# Designing a minibinder against an Algoriphagus DUF4258 protein

The site on this DUF4258 domain-containing protein from Algoriphagus poses a problem of mixed chemistry. Charged side chains, threonine hydroxyls and aromatic rings lie close together, and a binder has to make up for the water it strips from any polar group it covers.

Target sequence: MDFDFSIHSLEQMTSRGITNSQVIEVLKNPDQVIKESEVSDIEVYQSIFKNIQGGNYMIRVFVNRTKNPKLVVTVYKTTKVFKYWQNEGNL

Starting 64-residue minibinder: MKLRKITRAEARKYGYSELYAADDDRDDYMTLRDYELIYPNASFDELVNIAEGQGFEIYVRLAQ

Computed backbone of the complex, before any changes:
């Protein structure tokens, strides 16, 4: 695992109820990895999880790929899975 | 957390960590600090445009 975490990302994990284990799982076995843009240094590692009610949510991990180790700059959790899911990249 | 919807003009007076991009029911949110870190070369106006394009509106956190 070649990732570092910014202080901001750790703070957002706490405030958003995202565990270290969830982020590590997303980084190791992402459902999708998306370039934020062609000119951006940011890749988004994202995966769908089930909540205890059986509903879906997505964890999105924003990674600056130009750092070594790569740097997690922030993390985001959302129930709006369809908003961010890449249909063409999910084959 | 209590949020007040804010105009772009008024929002310029706040720091990025005080500003939230949230959906209509404020169920999901990011801060403008998140957007700044994702898009480090974007201006304030560009960050707000990106957030609004993703279906968010801009809020400020009320003190508690």
């Amino acid at each position: 695992m070649d990732f570092d975490f910014s202080i901001h990302s750790l703070e957002q994990m706490t405030s958003r109820g995202i565990t270290n284990s969830q982020v590590i799982e997303v980084l190791k076995n992402p459902d999708q990895v998306i370039k934020e843009s062609e000119v951006s240094d940011i890749e988004v590692y994202q995966s769908i999880f089930k909540n205890i009610q059986g509903g879906n949510y997505m964890i999105r991990v924003f990674v600056n790929r130009t750092k070594n180790p790569k740097l997690v700059v922030t993390v985001y959790k959302t129930t709006k899975v369809f908003k961010y899911w890449q249909n063409e990249g999910n084959l | 957390m209590k949020l007040r919807k804010i105009t772009r003009a008024e929002a310029r007076k706040y720091g990025y960590s005080e500003l939230y991009a949230a959906d209509d029911d404020r169920d999901d949110y990011m801060t403008l600090r998140d957007y700044e870190l994702i898009y480090p070369n974007a201006s304030f106006d560009e960050l707000v445009n990106i957030a609004e394009g993703q279906g968010f509106e801009i809020y400020v956190r009320l003190a508690q």

Nothing was measured in a lab: both the structures and the effect of each change were computed predictions.

At the start, an acidic binder loop faced target Thr78 and Lys80. The binder's second helix lay across target His8, Phe62 and Thr74, and its third helix reached target Lys83. Each mutant was made from the best design up to that point, called the reference, and compared with it. All substitutions were in the binder.

## The central strand and its neighbouring helices

The mutant carrying Asp28Ser, Met30Phe and Gln54Tyr fell short of the starting reference in predicted binding. In the acidic loop, Ser28 kept a hydrogen bond to target Thr78 and added one to the backbone of target Lys77, but gave up the salt bridge to target Lys80. Phe30, in the third strand, met the same rings as methionine had, while Tyr54 added packing against target Tyr84. Losing the charge may have outweighed these additions, though no substitution was isolated. None was kept.

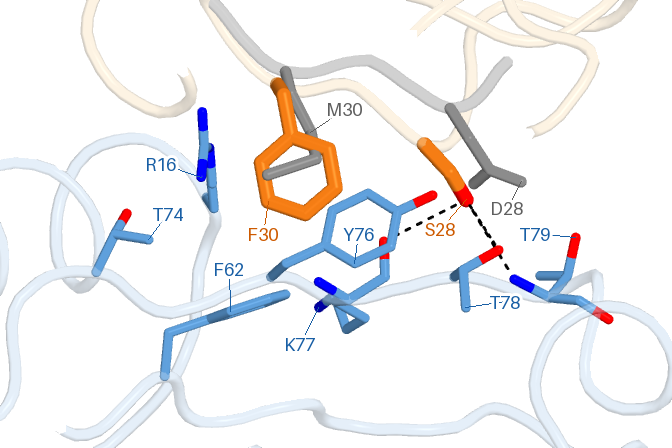
Asp28Ser and Met30Phe, with old side chains in gray, new ones in orange and target residues, including Phe62, Tyr76, Lys77 and Thr78, in blue. Throughout, dashed lines are the polar contacts of just the one model drawn; the text goes by what most predictions agree on, which may be fewer bonds.

Against the reference, Asp34Gln was predicted to win on binding, and it was carried forward. The aspartate in the second helix had formed a salt bridge with target Arg16 and hydrogen bonds with target His8 and Thr74. Glutamine packed against that histidine and hydrogen-bonded to target Gln12, Arg16, Thr74 and the Val75 backbone. Its longer reach and ability to both donate and accept hydrogen bonds probably suited this polar patch. Binder Asp28 also gained bonds to target Lys83 and Tyr84, although some packing elsewhere was lost.

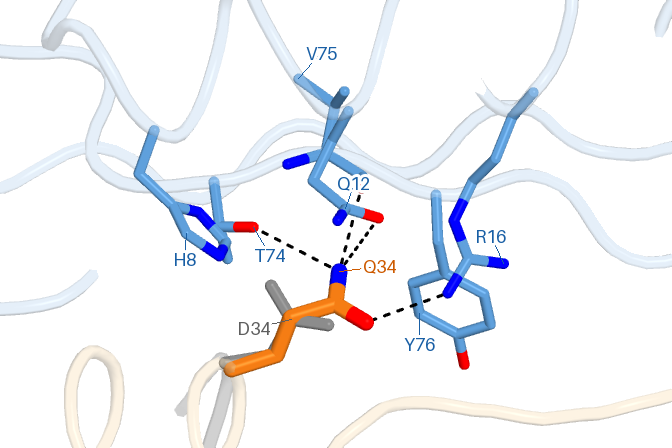
Asp34Gln among target His8, Gln12, Arg16, Thr74 and Val75.

With Ser17Asp, Tyr29Ile and Gly53Ala, the modelled binder held the target more firmly, and all three joined the reference. Neither loop position 17 nor helix position 53 had a lasting target contact before or after. Strand position 29 kept its backbone hydrogen bond to target Arg16 but lost the tyrosine's packing there. These contacts did not explain the gain or single out a substitution.

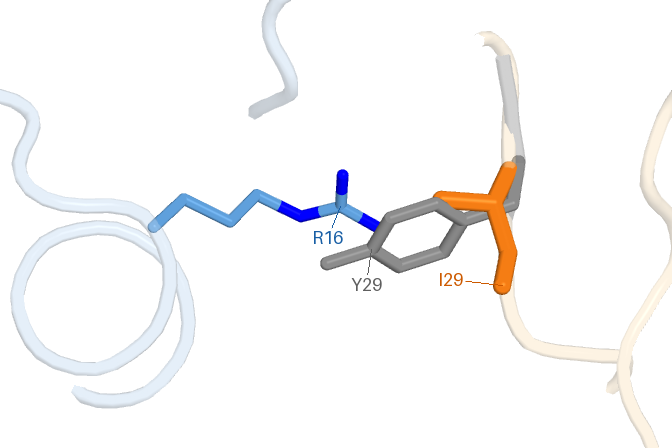
Tyr29Ile beside target Arg16.

## The loops after the helices

When Tyr39His was applied, predicted binding went down, so tyrosine stayed. In the loop after the second helix, it had both rested against target Glu36 and hydrogen-bonded to it. Histidine retained only the packing, perhaps because it was too short to bring a donor to the carboxylate.

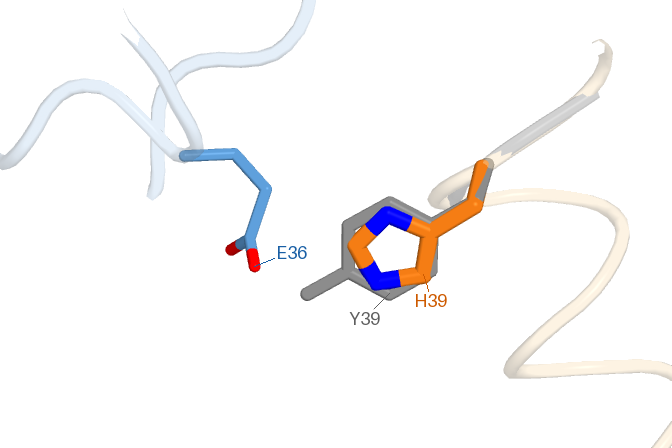
Tyr39His beside target Glu36.

The mutant carrying Phe56Lys far outperformed the reference in predicted binding and replaced it. In the loop after the third helix, phenylalanine had only grazed target Lys83 and Tyr84, and lysine merely brushed those residues and target Tyr76. The clearer change was at binder Asp27, which gained hydrogen bonds to target Thr78 and the Thr79 backbone, plus a salt bridge to target Lys80. Lysine may therefore have acted indirectly, its positive charge helping to position the acidic loop.

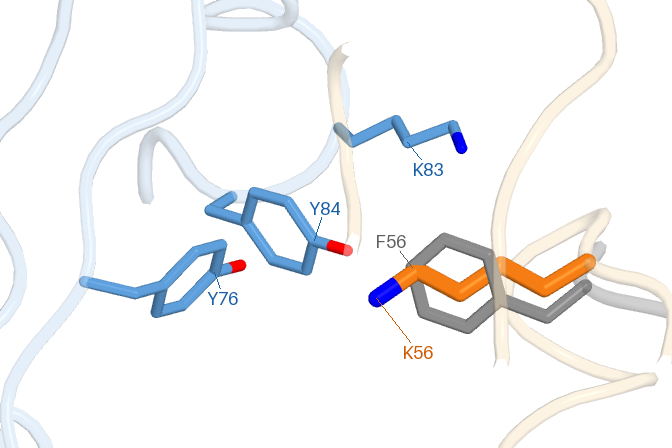
Phe56Lys near target Tyr76, Lys83 and Tyr84.

## The acidic loop and the second helix

Against this reference, Asp28Glu, Ile38Val and Lys56Gln together lost heavily on predicted binding and were dropped. Binder Asp28 had hydrogen-bonded to target Tyr76, Thr78 and Tyr84 and paired with target Lys83, while binder Ile38 had covered target Phe62 and Thr74. The mutant could not be placed reliably on the target, so its contacts were unknown and the damage could not be apportioned.

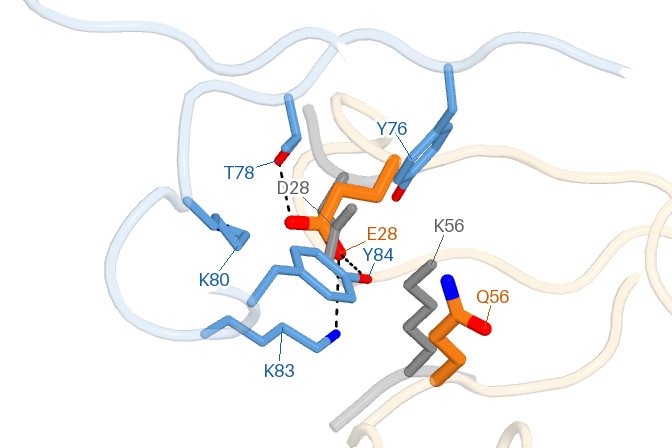
Asp28Glu and Lys56Gln with target Tyr76, Thr78, Lys80, Lys83 and Tyr84.

With Gln34Ala, the binder was predicted to hold the target far less firmly. Alanine only skimmed target His8 and Thr74, and all of glutamine's hydrogen bonds disappeared. Together with the aspartate comparison, this suggested that the position needed both length and an amide. Glutamine was retained.

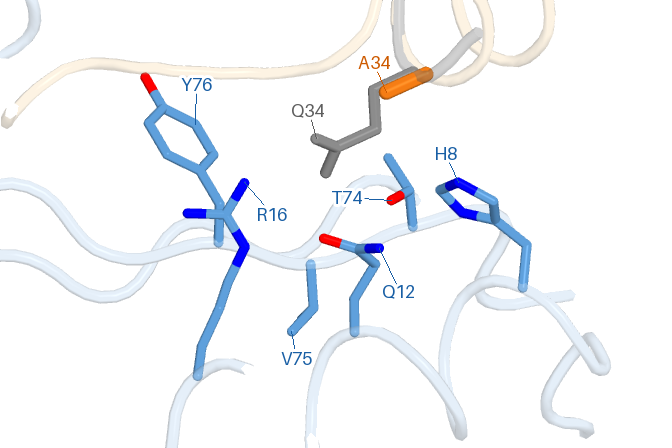
Gln34Ala among target His8, Gln12, Arg16, Thr74 and Val75.

When Asp23Glu, Met30Asn and Leu37Phe were applied, computed binding fell sharply, and the set was discarded. In the reference, binder Asp23 paired with target Lys80, binder Met30 lay against target Tyr76, and binder Leu37 against target His8. No dependable complex emerged for the mutant. A longer acid, a polar group facing a ring and extra bulk were all possible causes.

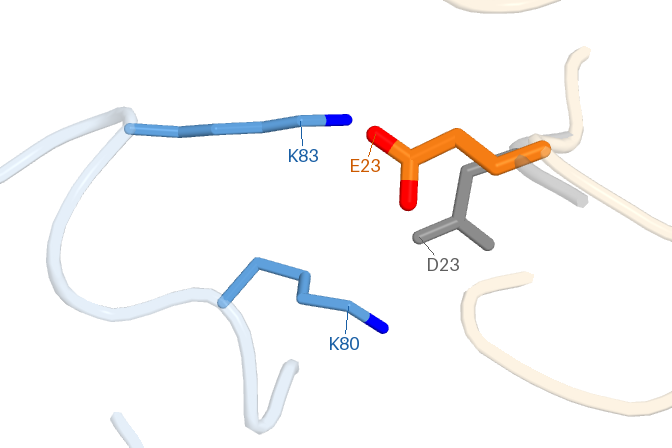
Asp23Glu overlaid on the reference pose, with target Lys80 and Lys83.

The mutant carrying Tyr39Arg roughly matched the reference in predicted binding and was not adopted. Arginine preserved the packing against target Glu36 and replaced the hydrogen bond with a salt bridge. Alongside the histidine result, this suggested that reaching the carboxylate with a donor mattered, while a full charge added little.

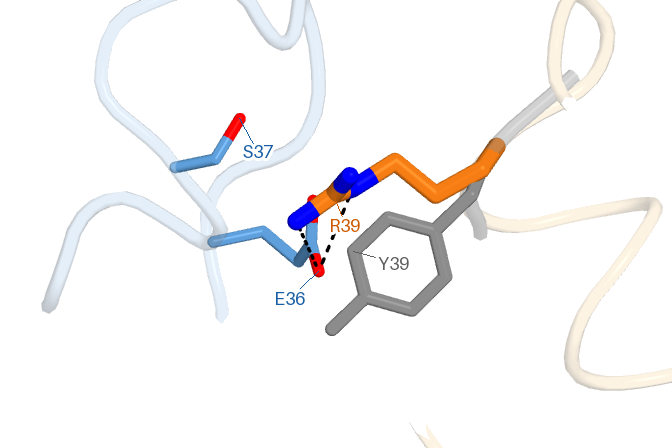
Tyr39Arg beside target Glu36 and Ser37.

Against the reference, Asp27Ile was predicted to lose by a wide margin and was rejected. The loop aspartate had hydrogen-bonded to target Thr78 and Thr79 and paired with target Lys80. Isoleucine simply leaned on that lysine. New bonds from binder Asp23 and Lys56 apparently could not compensate for offering a hydrocarbon to hydroxyls and a positive charge.

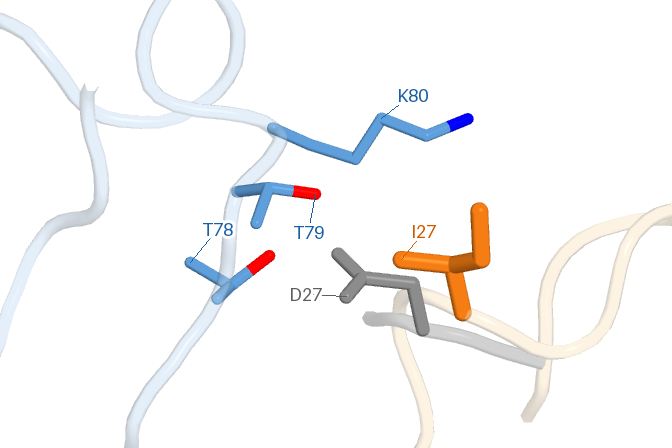
Asp27Ile with target Thr78, Thr79 and Lys80.

With Leu37Arg, the modelled binder held the target much less firmly, so leucine stayed in the second helix. Both side chains lay against target His8, but binder Gln34 lost its own packing there, and binder Asp27 lost its bonds to target Thr78 and Lys80. A long, positive side chain may have shifted how the whole binder sat.

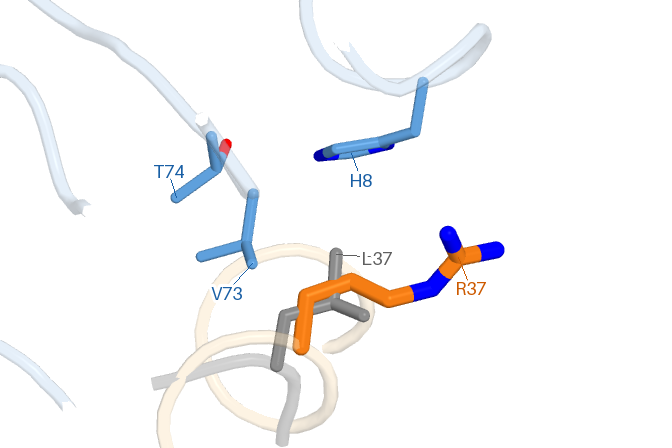
Leu37Arg near target His8, Val73 and Thr74.

When Asp28Val was applied, predicted binding dropped steeply, and the reference stood. The mutant had no trustworthy bound arrangement to inspect. Valine's side chain cannot accept hydrogen bonds from target Tyr76, Thr78 and Tyr84 or balance the charge of target Lys83, so losing the aspartate's network was the likely cause.

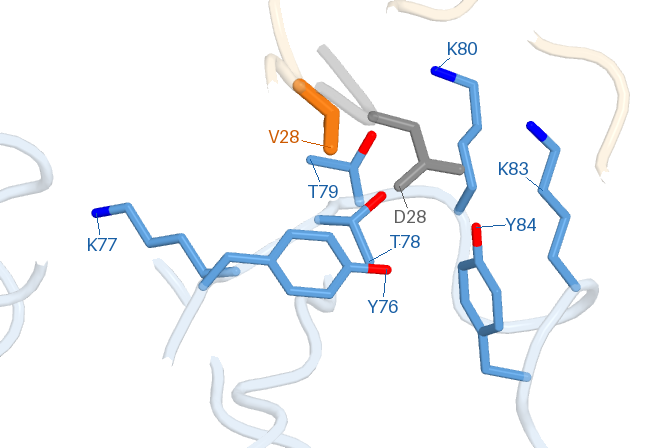
Asp28Val overlaid on the reference pose, among target Tyr76, Thr78, Lys80, Lys83 and Tyr84.

## The third helix and its adjoining loop

The mutant carrying Arg33Glu, Val48Leu and Lys56Phe fell far below the reference in predicted binding and was set aside. Binder Glu33 packed against target His8, which arginine had only grazed, and position 48 in the third helix remained without a lasting target contact. Phe56 made only glancing contact, but binder Asp27 lost exactly the bonds it had gained with Lys56. That made the reversal a plausible culprit without clearing the other substitutions.

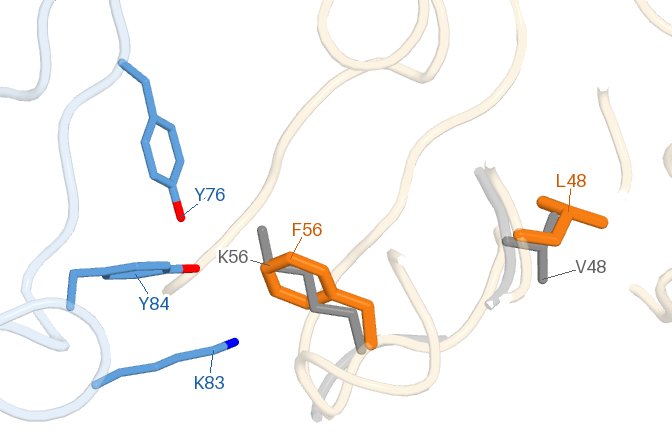
Lys56Phe and Val48Leu, with target Tyr76, Lys83 and Tyr84.

Against the reference, Gln54Arg lost on computed binding and was not kept. This helix position preserved its backbone hydrogen bond to target Lys83 and its packing against target Tyr84. Arginine added a salt bridge to target Glu36 but also approached the positive target Arg60. Meanwhile, binder Asp27 lost its salt bridge to target Lys80 as binder Asp23 gained one to target Lys83. Repulsion and this rearrangement may have cost more than the new pairs returned.

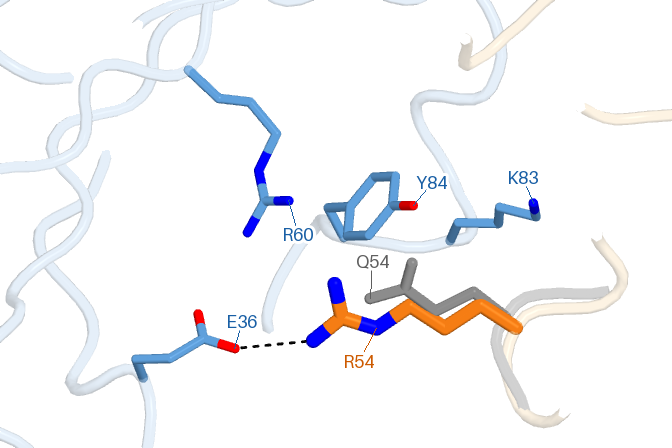
Gln54Arg with target Glu36, Arg60, Lys83 and Tyr84.

With Lys56Ala, the binder was expected to hold the target far less firmly, and lysine remained. Alanine lacked even lysine's faint contacts, and binder Asp27 again lost its bonds to target Thr78 and Lys80. The earlier benefit of lysine therefore seemed to involve more than removing a bulky ring.

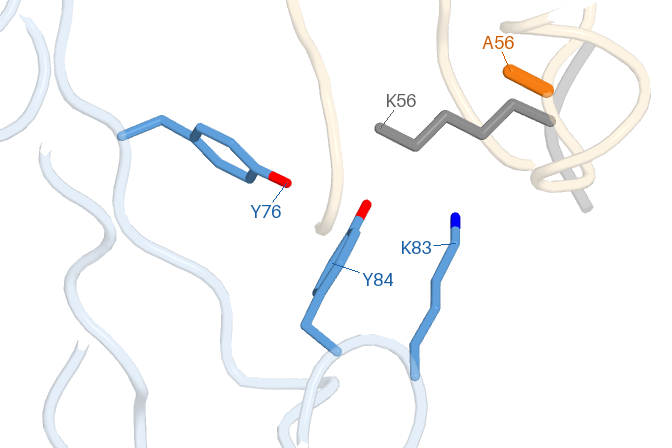
Lys56Ala near target Tyr76, Lys83 and Tyr84.

When Lys56Tyr was applied, predicted binding went down sharply, leaving the reference unchanged. Tyrosine hydrogen-bonded to target Tyr76, Lys83 and Tyr84, which lysine had hardly reached, yet binder Asp27 lost its hydrogen bonds to target Thr78 and Thr79. Supporting the acidic loop appeared to matter more here than touching the target directly.

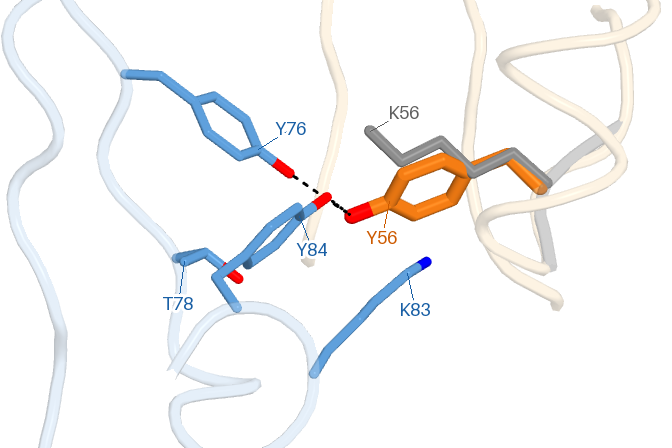
Lys56Tyr with target Tyr76, Thr78, Lys83 and Tyr84.

## The aromatic patch, acidic loop and strand

The mutant carrying Ile38Trp greatly underperformed the reference in predicted binding and was discarded. Isoleucine had fitted against target Phe62 and Thr74 from the second helix. The much larger indole probably lacked room, although the mutant's placement was too uncertain to show this.

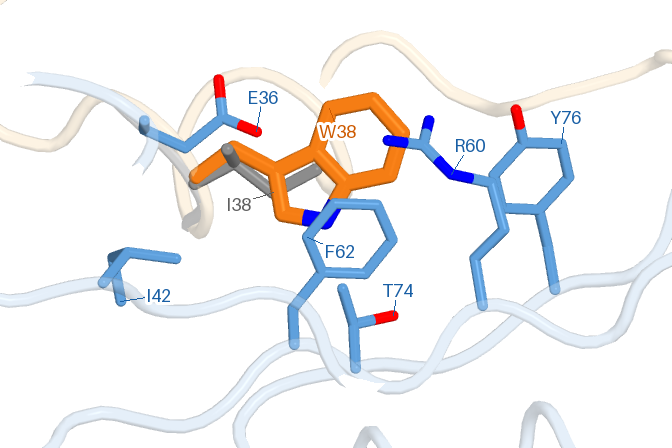
Ile38Trp overlaid on the reference pose, near target Glu36, Ile42, Phe62 and Thr74.

Against the reference, Asp23Gly lost heavily on predicted binding, so aspartate stayed. The substitution removed a loop carboxylate that had paired with target Lys80, and no reliable complex was obtained. Both the missing charge and glycine's flexibility could have unsettled the loop.

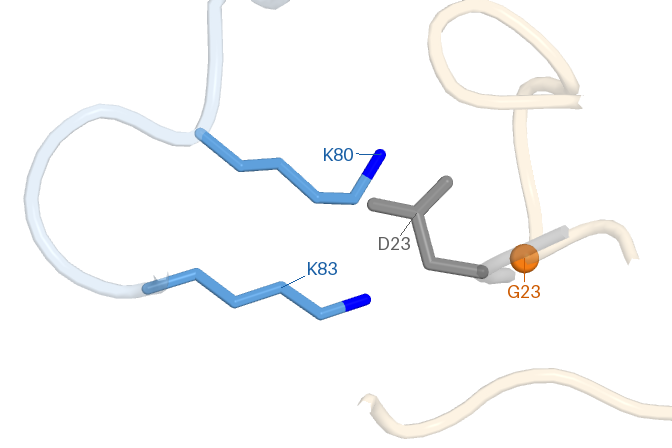
Asp23Gly with target Lys80 and Lys83.

With Ile29Leu, the modelled binder held the target far less firmly, and isoleucine was retained. The backbone hydrogen bond to target Arg16 survived, but binder Asp27 lost its hydrogen bond to target Thr78 and its salt bridge to target Lys80. Isoleucine branches close to the backbone and favors strands, so it may have held the adjacent loop in place better than leucine did.

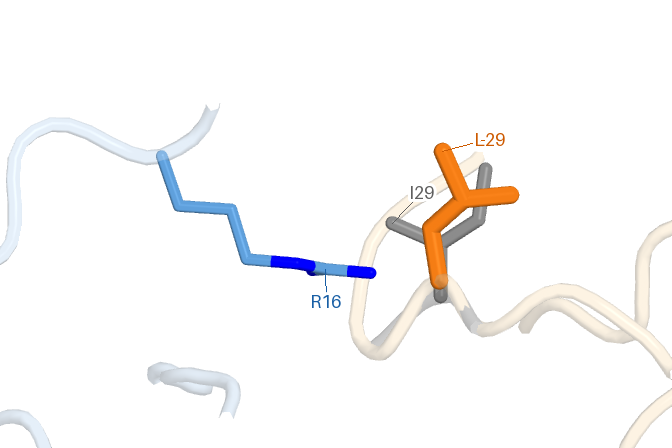
Ile29Leu beside target Arg16.

## The whole interface

The best design carried Ser17Asp, Tyr29Ile, Asp34Gln, Gly53Ala and Phe56Lys. Its predicted binding was far better than that of the starting design, and its interface was modelled with confidence.

Final sequence: MKLRKITRAEARKYGYDELYAADDDRDDIMTLRQYELIYPNASFDELVNIAEAQGKEIYVRLAQ

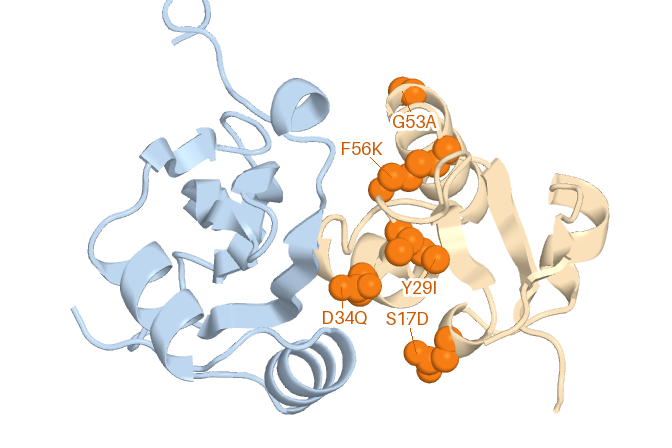
The final complex, with the target in pale blue, the binder in pale orange and side chains that differ from the start as orange spheres.

The predictions favored an acidic binder loop facing the target's hydroxyls and lysines from Tyr76 to Tyr84. Binder Asp23, Asp27 and Asp28 were each costly to replace. Binder Asp25 also paired with target Lys80 but was never varied. Lysine at binder position 56 and isoleucine at 29 were preferred, apparently as supports for that loop.

On the second helix, the predictions favored glutamine at 34 to bond with target Gln12, Arg16, Thr74 and Val75, with medium-sized aliphatic side chains nearby: leucine at 37 and isoleucine at 38. Binder position 39 did best with a long donor, tyrosine or arginine, for target Glu36. Binder Met30 and Gln54 supplied packing against the target's tyrosines.

The changes to avoid, by these predictions, were stripping carboxylates from the loop, shortening position 34, putting tryptophan at 38, placing arginine at 37 or 54, and trading Lys56 for a small or aromatic residue, even one that made more direct bonds to the target.